Researcher: How does a nanobody grip a site where hydrophobic side chains sit among acidic and basic ones, when burying an unpartnered charge is costly? The target is a DUF4258 domain-containing protein from Methanolobus.

Target: MGKSDLKHIQDMIIQDKFIVSDHARTRMFQRNVTTDELIKAVNNSSIIEEYPDDRPCPSVLLLGFVNNEAFHVVVADCTDHARIITVYYPAKDKWIENKIRVDDK

Starting nanobody: QVQLVESGGGSVQAGGSLRLSCAASGTIDNINAMGWFRQAPGKEREGVAALTTGDGKTYYADSVKGRFTVSLDNAKNTVYLQMNSLKPEDTALYYCAASFIALSYYRDPELYGYWGQGTQVTVSA

Here is the predicted structure of the unmutated complex.
Amino acid sequence: MGKSDLKHIQDMIIQDKFIVSDHARTRMFQRNVTTDELIKAVNNSSIIEEYPDDRPCPSVLLLGFVNNEAFHVVVADCTDHARIITVYYPAKDKWIENKIRVDDK
Amino acid sequence: QVQLVESGGGSVQAGGSLRLSCAASGTIDNINAMGWFRQAPGKEREGVAALTTGDGKTYYADSVKGRFTVSLDNAKNTVYLQMNSLKPEDTALYYCAASFIALSYYRDPELYGYWGQGTQVTVSA
Repeated sequence: MGKSDLKHIQDMIIQDKFIVSDHARTRMFQRNVTTDELIKAVNNSSIIEEYPDDRPCPSVLLLGFVNNEAFHVVVADCTDHARIITVYYPAKDKWIENKIRVDDK
Repeated sequence: QVQLVESGGGSVQAGGSLRLSCAASGTIDNINAMGWFRQAPGKEREGVAALTTGDGKTYYADSVKGRFTVSLDNAKNTVYLQMNSLKPEDTALYYCAASFIALSYYRDPELYGYWGQGTQVTVSA
């Protein structure tokens, strides 16, 4: 298996082969983001960072959109299912164009 | 579920040293990074130091480089923050945090899914 594959992740999400972590569920509730909105965000997303050393499964940072707002989703690709690790709206002082990290000092 | 328990905080005079500990328990196989954040009264929480568990890379805020050292004891699943040459401006509530992703981006609290309760460090002049 190559590293993470966006189409494979999206296929798993469409087929309901995914788990939302307790952390991600809490974040979605606090931000009034529904599961349907999460699914739509992933389905219209791009990979902006990869974390191949994540365990037990490699993960990616996706840039998608909720109600036309840029939305970040960290998804683990566990081959036979996906795990939604965390979600958030990117802060403008931390991200250039919602996809490039501002350098650390 | 991961639980993080900090210890080692306290009061010390400027120039002194403290060592903070953060013991991780639970489903810790998912952790790829651990870090330390701090928050002084009236200020935003800031990243202090972090390490990636796979390759042992460490990251430090400029304000603590050369004074603080982060390390990991894999056998005890415990991360340490050795704080030397402490200054009054290091006074803060120190939090341990754990992330499911490997981090070159240690300062982004959004990437940390689990947090400890914090341990107070007070440095008097």

Modeller: Every structure and binding effect here comes from computation, not measurement. Numbering is sequential along each chain, with no antibody scheme. Initially, the binder's CDR3 lies across target Y51, I85 and Y88 and forms salt bridges with target R27, R31 and R101, while CDR1 meets the target loop around D54. Each design is built on the best so far, the reference, and only an improvement replaces it.

Researcher: Is N30Y+N32H, in CDR1, a gain-of-affinity change?

Modeller: No, predicted affinity falls. Binder N30 only grazes the target, but N32 rests against target D54 and hydrogen-bonds to the R55 backbone. The rings may fit poorly there, though the variant's pose is too uncertain to tell.

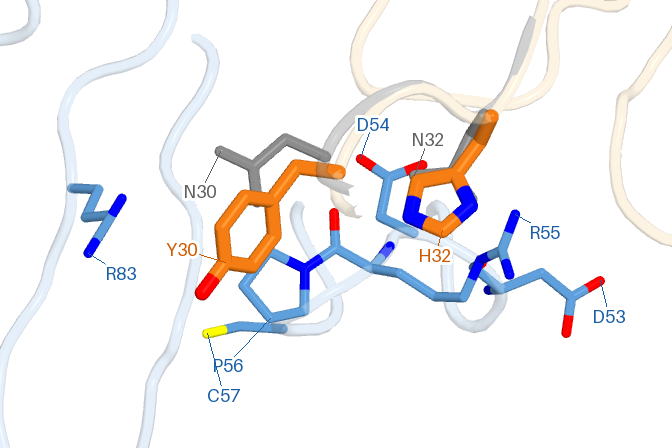
N30Y+N32H laid onto the earlier pose near target D54, R55 and P56, with old side chains gray, new ones orange and target residues blue. In every panel, a dashed line is a polar contact in that particular model; some don't hold up in repeat predictions, and the text doesn't count them.

Researcher: Does D29S+N30Q, also in CDR1, reduce binding?

Modeller: No, predicted binding holds. The original side chains only brush target R55 and P56, and their polar replacements make no lasting contact, so little seems at stake.

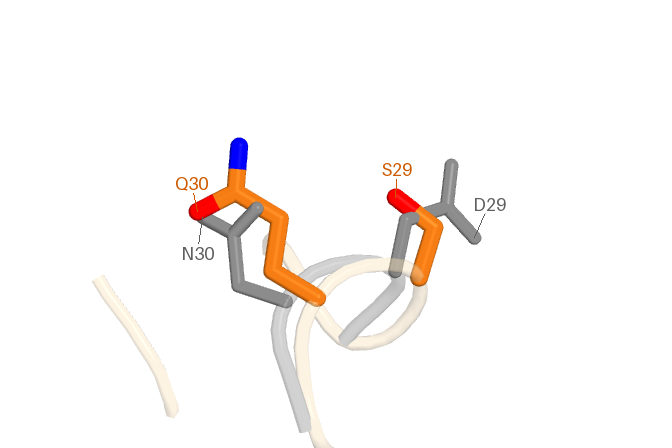
D29S+N30Q with the old binder laid onto the new pose and no target residue close enough to draw.

Researcher: Does the I31V+Y105G design retain less affinity than the reference?

Modeller: No, it is predicted to retain about the same. Binder I31 in CDR1 hardly reaches target R55, while Y105 in CDR3 lies against target E49 and R101. Glycine removes that ring, but the new pose is unreliable, so calling it dispensable is premature.

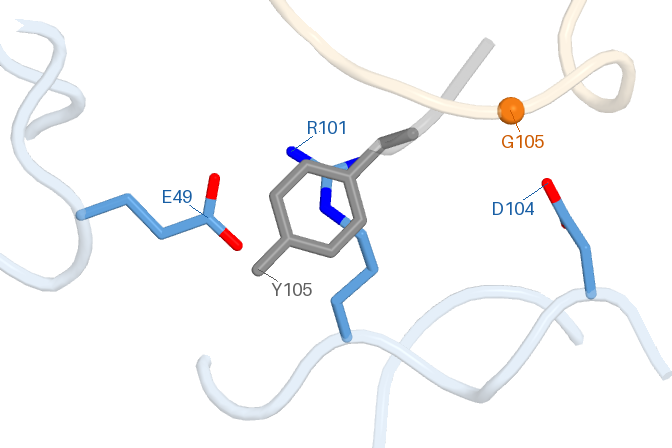
Y105G beside target E49, R101 and D104.

Researcher: Is F100E+A102S+G113A, in CDR3, a gain in affinity?

Modeller: Yes, predicted affinity improves, making this the reference. Binder E100 keeps phenylalanine's contact with target I85 and adds a salt bridge to R83. Binder S102 keeps the backbone hydrogen bond to target D54 and adds another through its hydroxyl. Binder A113 packs against target H23, where glycine made a backbone hydrogen bond. Any of these could contribute.

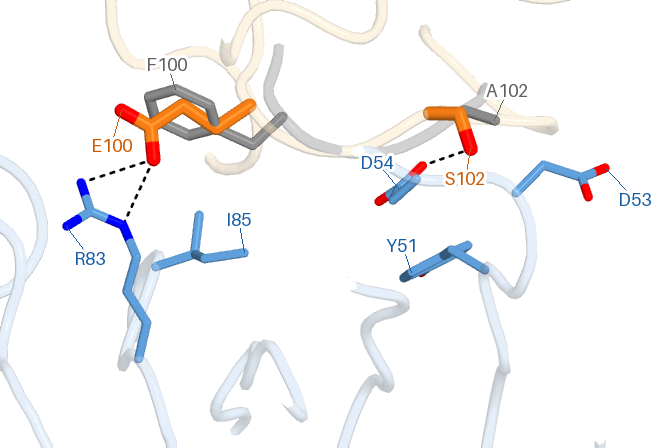
F100E+A102S near target D54, R83 and I85.

Researcher: Does I101Y+S102N+R107Y, in CDR3, reduce binding?

Modeller: Yes, predicted binding drops, and no dependable pose emerges. In the reference, binder I101 nestles against target Y51, V74 and I85, S102 bonds to target D54, and R107 touches target D104 and K105. Tyrosine may be too bulky for that hydrophobic patch, but that is only an inference.

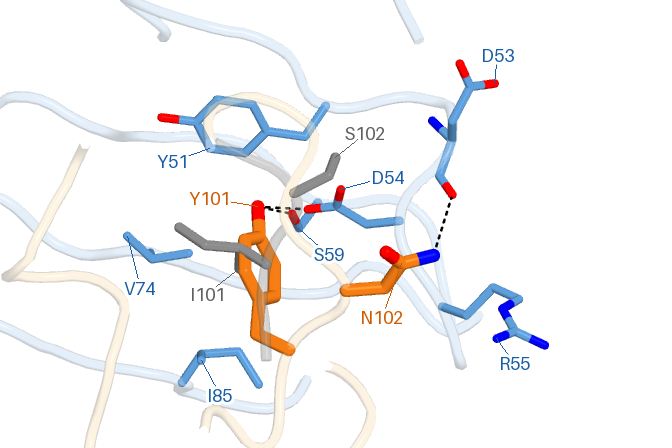
I101Y+S102N near target Y51, D54, V74 and I85.

Researcher: Does R107G alone leave less affinity than the reference?

Modeller: No, computed affinity is about the same. The arginine's contacts with target D104 and K105 give way to a faint touch on K94, suggesting they contribute little. Binder R107 stays.

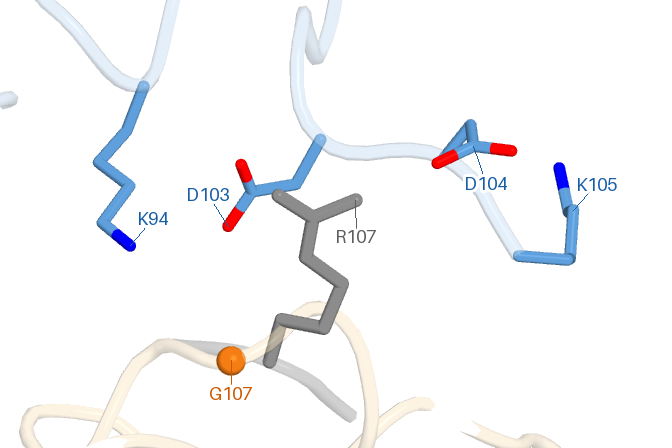
R107G near target K94, D104 and K105.

Researcher: Is N30R, in CDR1, a gain-of-affinity mutation?

Modeller: Yes, predicted affinity improves, and it joins the reference. Asparagine only skims target R55 and P56, whereas arginine lies against P56 and R83. Its long chain and flat guanidinium may pack well enough to offset the like charge of target R83.

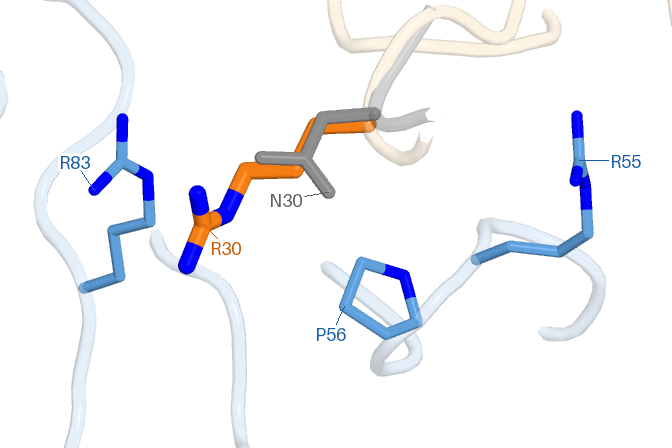
N30R beside target R55, P56 and R83.

Researcher: Does L103S, in CDR3, reduce binding?

Modeller: No, it increases predicted binding and is kept. Both leucine and serine contact target Y51. Elsewhere, binder Y105 and D108 gain packing against target E49 and R101 respectively, while binder E110 loses its bridge to target R31 and L111 its packing on Y88. These mixed changes do not clearly explain the gain.

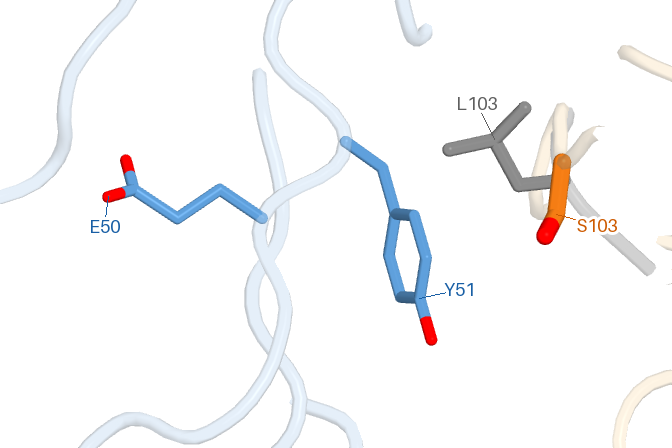
L103S beside target E50 and Y51.

Researcher: Does the D108G design, altered in CDR3, retain less affinity than the reference?

Modeller: Yes, it is predicted to retain less. Binder D108 packs against target R101 and forms a salt bridge with it; glycine does neither. Binder Y105 also loses target E49 and R101, so the aspartate may both pair a charge and steady the loop.

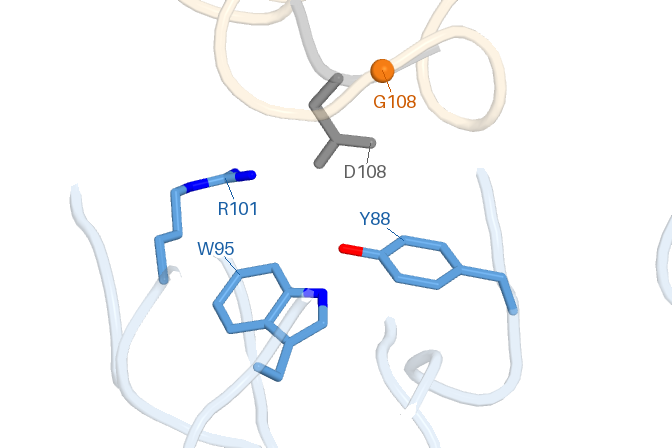
D108G near target Y88, W95 and R101.

Researcher: Is R30N+R107G+A113G a gain in affinity?

Modeller: No, predicted affinity falls. Binder position 30 gives up its packing on target P56 and R83, position 113 nearly leaves target H23, and position 107 loses a faint touch on target D104. Since R107G was neutral earlier, the two reversions are likelier causes.

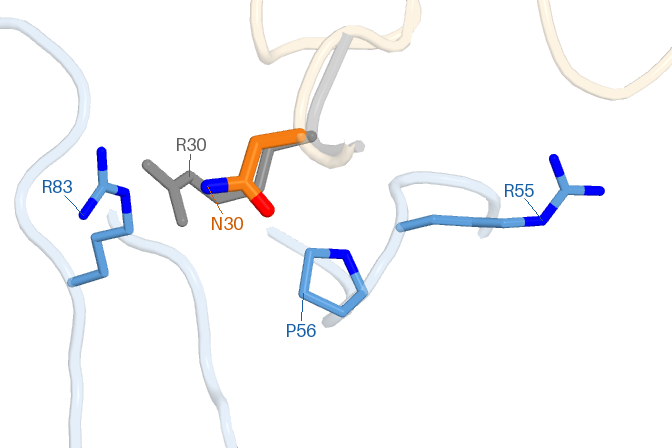
R30N near target R55, P56 and R83.

Researcher: Does R30K+S102G+R107P+L111E reduce binding?

Modeller: Yes, modelled binding weakens. Binder K30 keeps the like charge near target R83 without arginine's packing, and G102 keeps only the backbone bond to target D54. In CDR3, P107 bonds through its backbone to target K94, and E111, replacing a loosely engaged leucine, bonds to target Y88 and R101. However, binder D108 loses R101, so that new salt bridge may merely displace an old one.

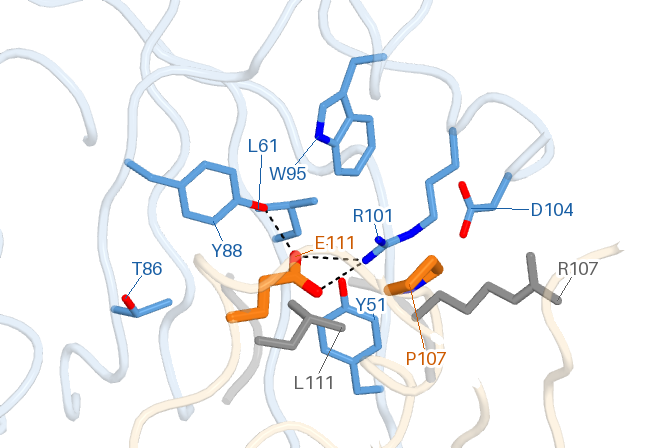
L111E+R107P near target Y88, R101 and D104.

Researcher: Does R107N+Y112L, in CDR3, leave less affinity than the reference?

Modeller: Yes, less is predicted. Binder N107 trades a slight touch on target D104 for a backbone bond to K94, while position 112 grazes target H23 and R27 either way. Packing by binder Y105 and D108 lessens, but other contacts return, leaving the cause unclear.

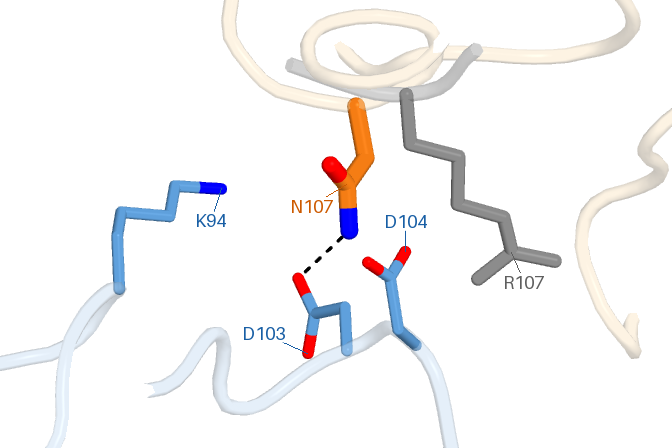
R107N near target K94, D103 and D104.

Researcher: Is I101V+E110W, in CDR3, a gain in affinity?

Modeller: Yes, predicted affinity improves, and both are carried forward. Binder V101 keeps target Y51 and V74 but drops I85. Binder W110 surrenders glutamate's bonds to target R27, lies against Y88 and K94, and bonds to H23 through its backbone. The broad ring may compensate for the lost salt bridge, though neither mutation is isolated.

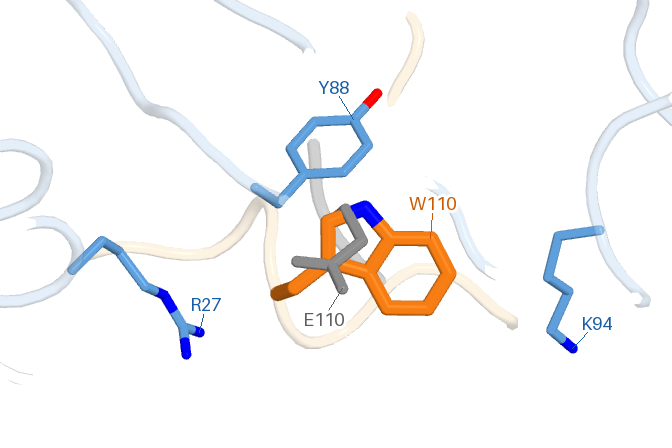
E110W among target R27, Y88 and K94.

Researcher: Does R30I+N32L+S102D+Y105R reduce binding?

Modeller: Yes, predicted binding falls sharply, and the pose shifts. Binder I30 loses target P56 and R83, and L32 cannot make asparagine's hydrogen bond to target R55. Binder D102 switches from target D54 to a salt bridge with R55, and R105 forms one with D54, where tyrosine was barely engaged. Meanwhile, binder V101 leaves target Y51 and V74, and E100 leaves I85. The new charge pairs apparently cannot repay those losses.

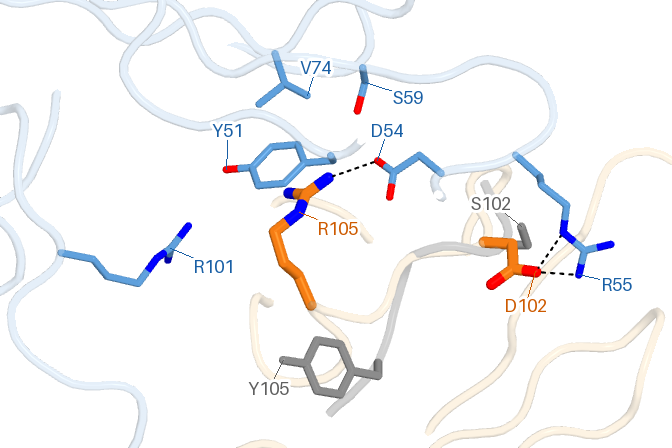
S102D+Y105R near target Y51, D54 and R55, with the old binder laid onto the new pose.

Researcher: Does R30Y+S102V+W110L+L111S retain less affinity than the reference?

Modeller: Yes, far less is predicted, with no trustworthy pose. It replaces the binder arginine lying on target P56, the hydroxyl bonded to target D54, and both side chains resting on target Y88. Disturbing several anchors together may be too much, but blame cannot be divided.

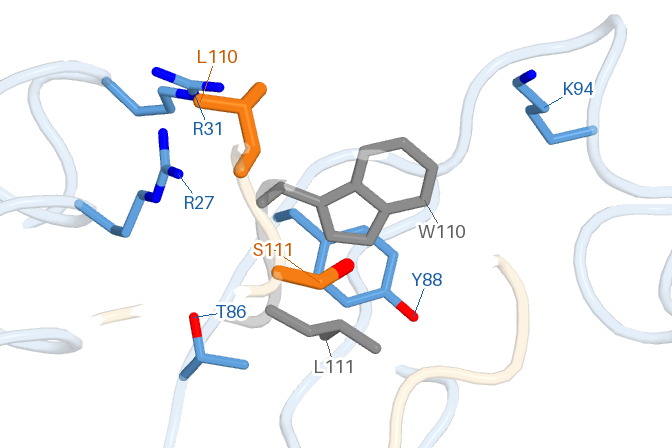
W110L+L111S laid onto the earlier pose near target R27, Y88 and K94.

Researcher: Is Y106F+L111M, in CDR3, a gain in affinity?

Modeller: Yes, modelled affinity improves, giving a new reference. Binder position 106 makes no persistent contact either way. Binder M111 keeps leucine's contact with target Y88 and also reaches V74, plausibly because methionine is longer and more flexible. An indirect contribution from F106 remains possible.

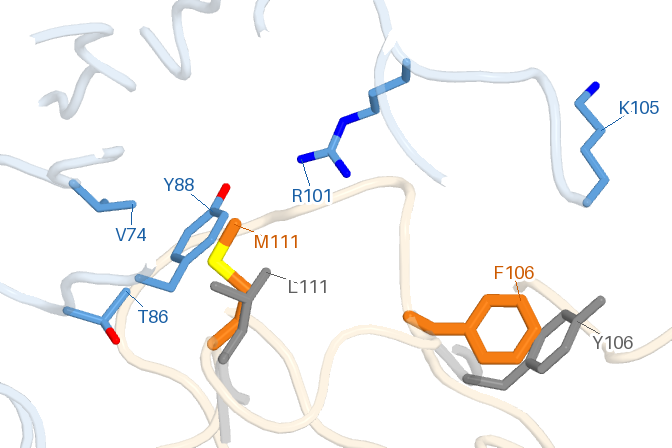
Y106F+L111M near target V74, T86 and Y88.

Researcher: Does D29Y+S104K+P109E+W110E reduce binding?

Modeller: No, predicted binding increases, and all four are kept. In CDR1, Y29 packs against target P56, which aspartate only brushed. In CDR3, K104 remains out of contact and E109 just approaches target R27. Binder E110 exchanges the tryptophan's backbone bonds to target H23 and T86 for the R27 salt bridge, still touching Y88. Tryptophan therefore seems unnecessary here, though no single mutation can take the credit.

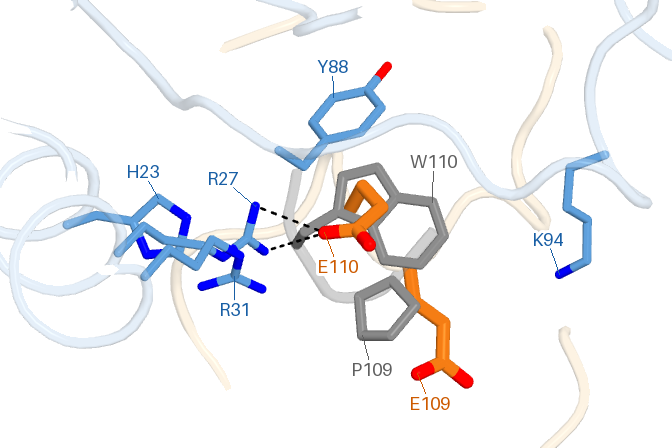
P109E+W110E near target H23, R27 and Y88.

Researcher: Does S103H leave less affinity than the reference?

Modeller: No, about the same is predicted, so serine stays. It now only skims the target, whereas histidine packs against target Y51 and hydrogen-bonds to D54. But the pose shifts, and binder Y29 and R30 lose target P56, perhaps cancelling the benefit.

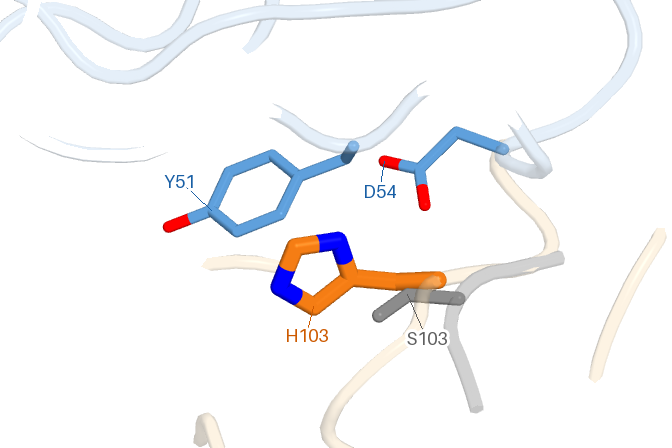
S103H near target Y51 and D54, with the old binder laid onto the new pose.

Researcher: Is S102D alone a gain-of-affinity mutation?

Modeller: No, predicted affinity is essentially unchanged. Aspartate keeps the backbone bond to target D54 but loses the hydroxyl's bond, while binder V101 regains target V74. The hydroxyl thus seems optional, and S102D alone probably does not explain the earlier sharp drop.

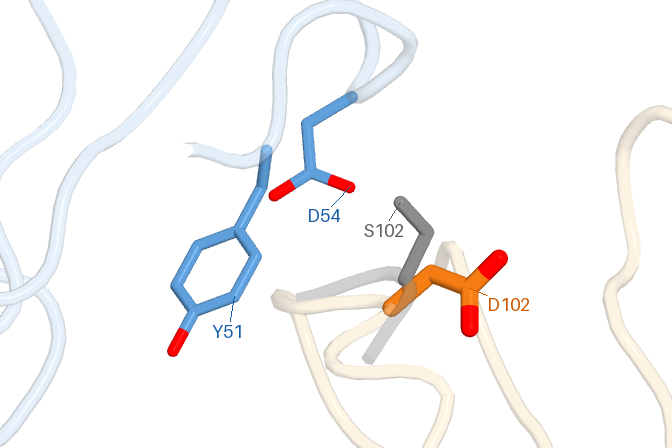
S102D beside target Y51 and D54.

Researcher: Which design is best overall?

Modeller: The reference established by D29Y+S104K+P109E+W110E. It is predicted to bind far better than the start, with a confidently modelled interface.

Final nanobody: QVQLVESGGGSVQAGGSLRLSCAASGTIYRINAMGWFRQAPGKEREGVAALTTGDGKTYYADSVKGRFTVSLDNAKNTVYLQMNSLKPEDTALYYCAASEVSSKYFRDEEMYAYWGQGTQVTVSA

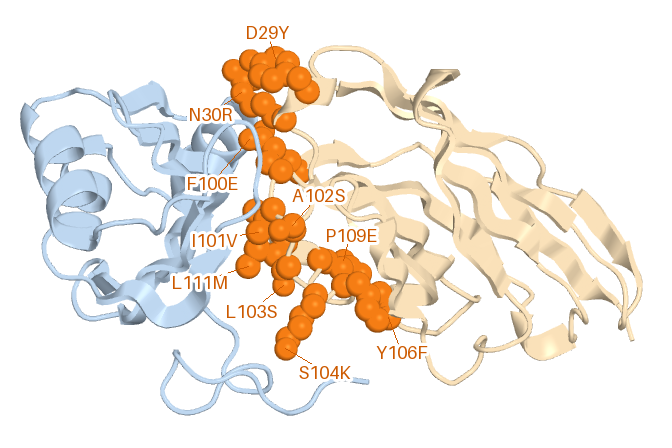
The final complex, with the target pale blue, the binder pale orange and side chains differing from the start as orange spheres.

Researcher: What does this target want from a binder?

Modeller: The predictions favor aliphatic side chains at binder 101 and 111, over target Y51, I85 and V74, surrounded by acids that meet target arginines: E100 with R83, D108 with R101, and E110 with R27, although tryptophan also serves at 110. They favor arginine at binder 30 against target P56 and R83, and serine over leucine at 103. The best design also has Y29 on target P56, N32 and the backbone of 102 bonded to the target's D54 loop, and A113 against target H23, though their separate contributions are untested.

The predictions argue against removing binder D108 or reverting R30, and suggest caution about replacing N32 or putting a large ring at 101. They also disfavor designs that gain salt bridges while pulling CDR3 off the target's hydrophobic patch.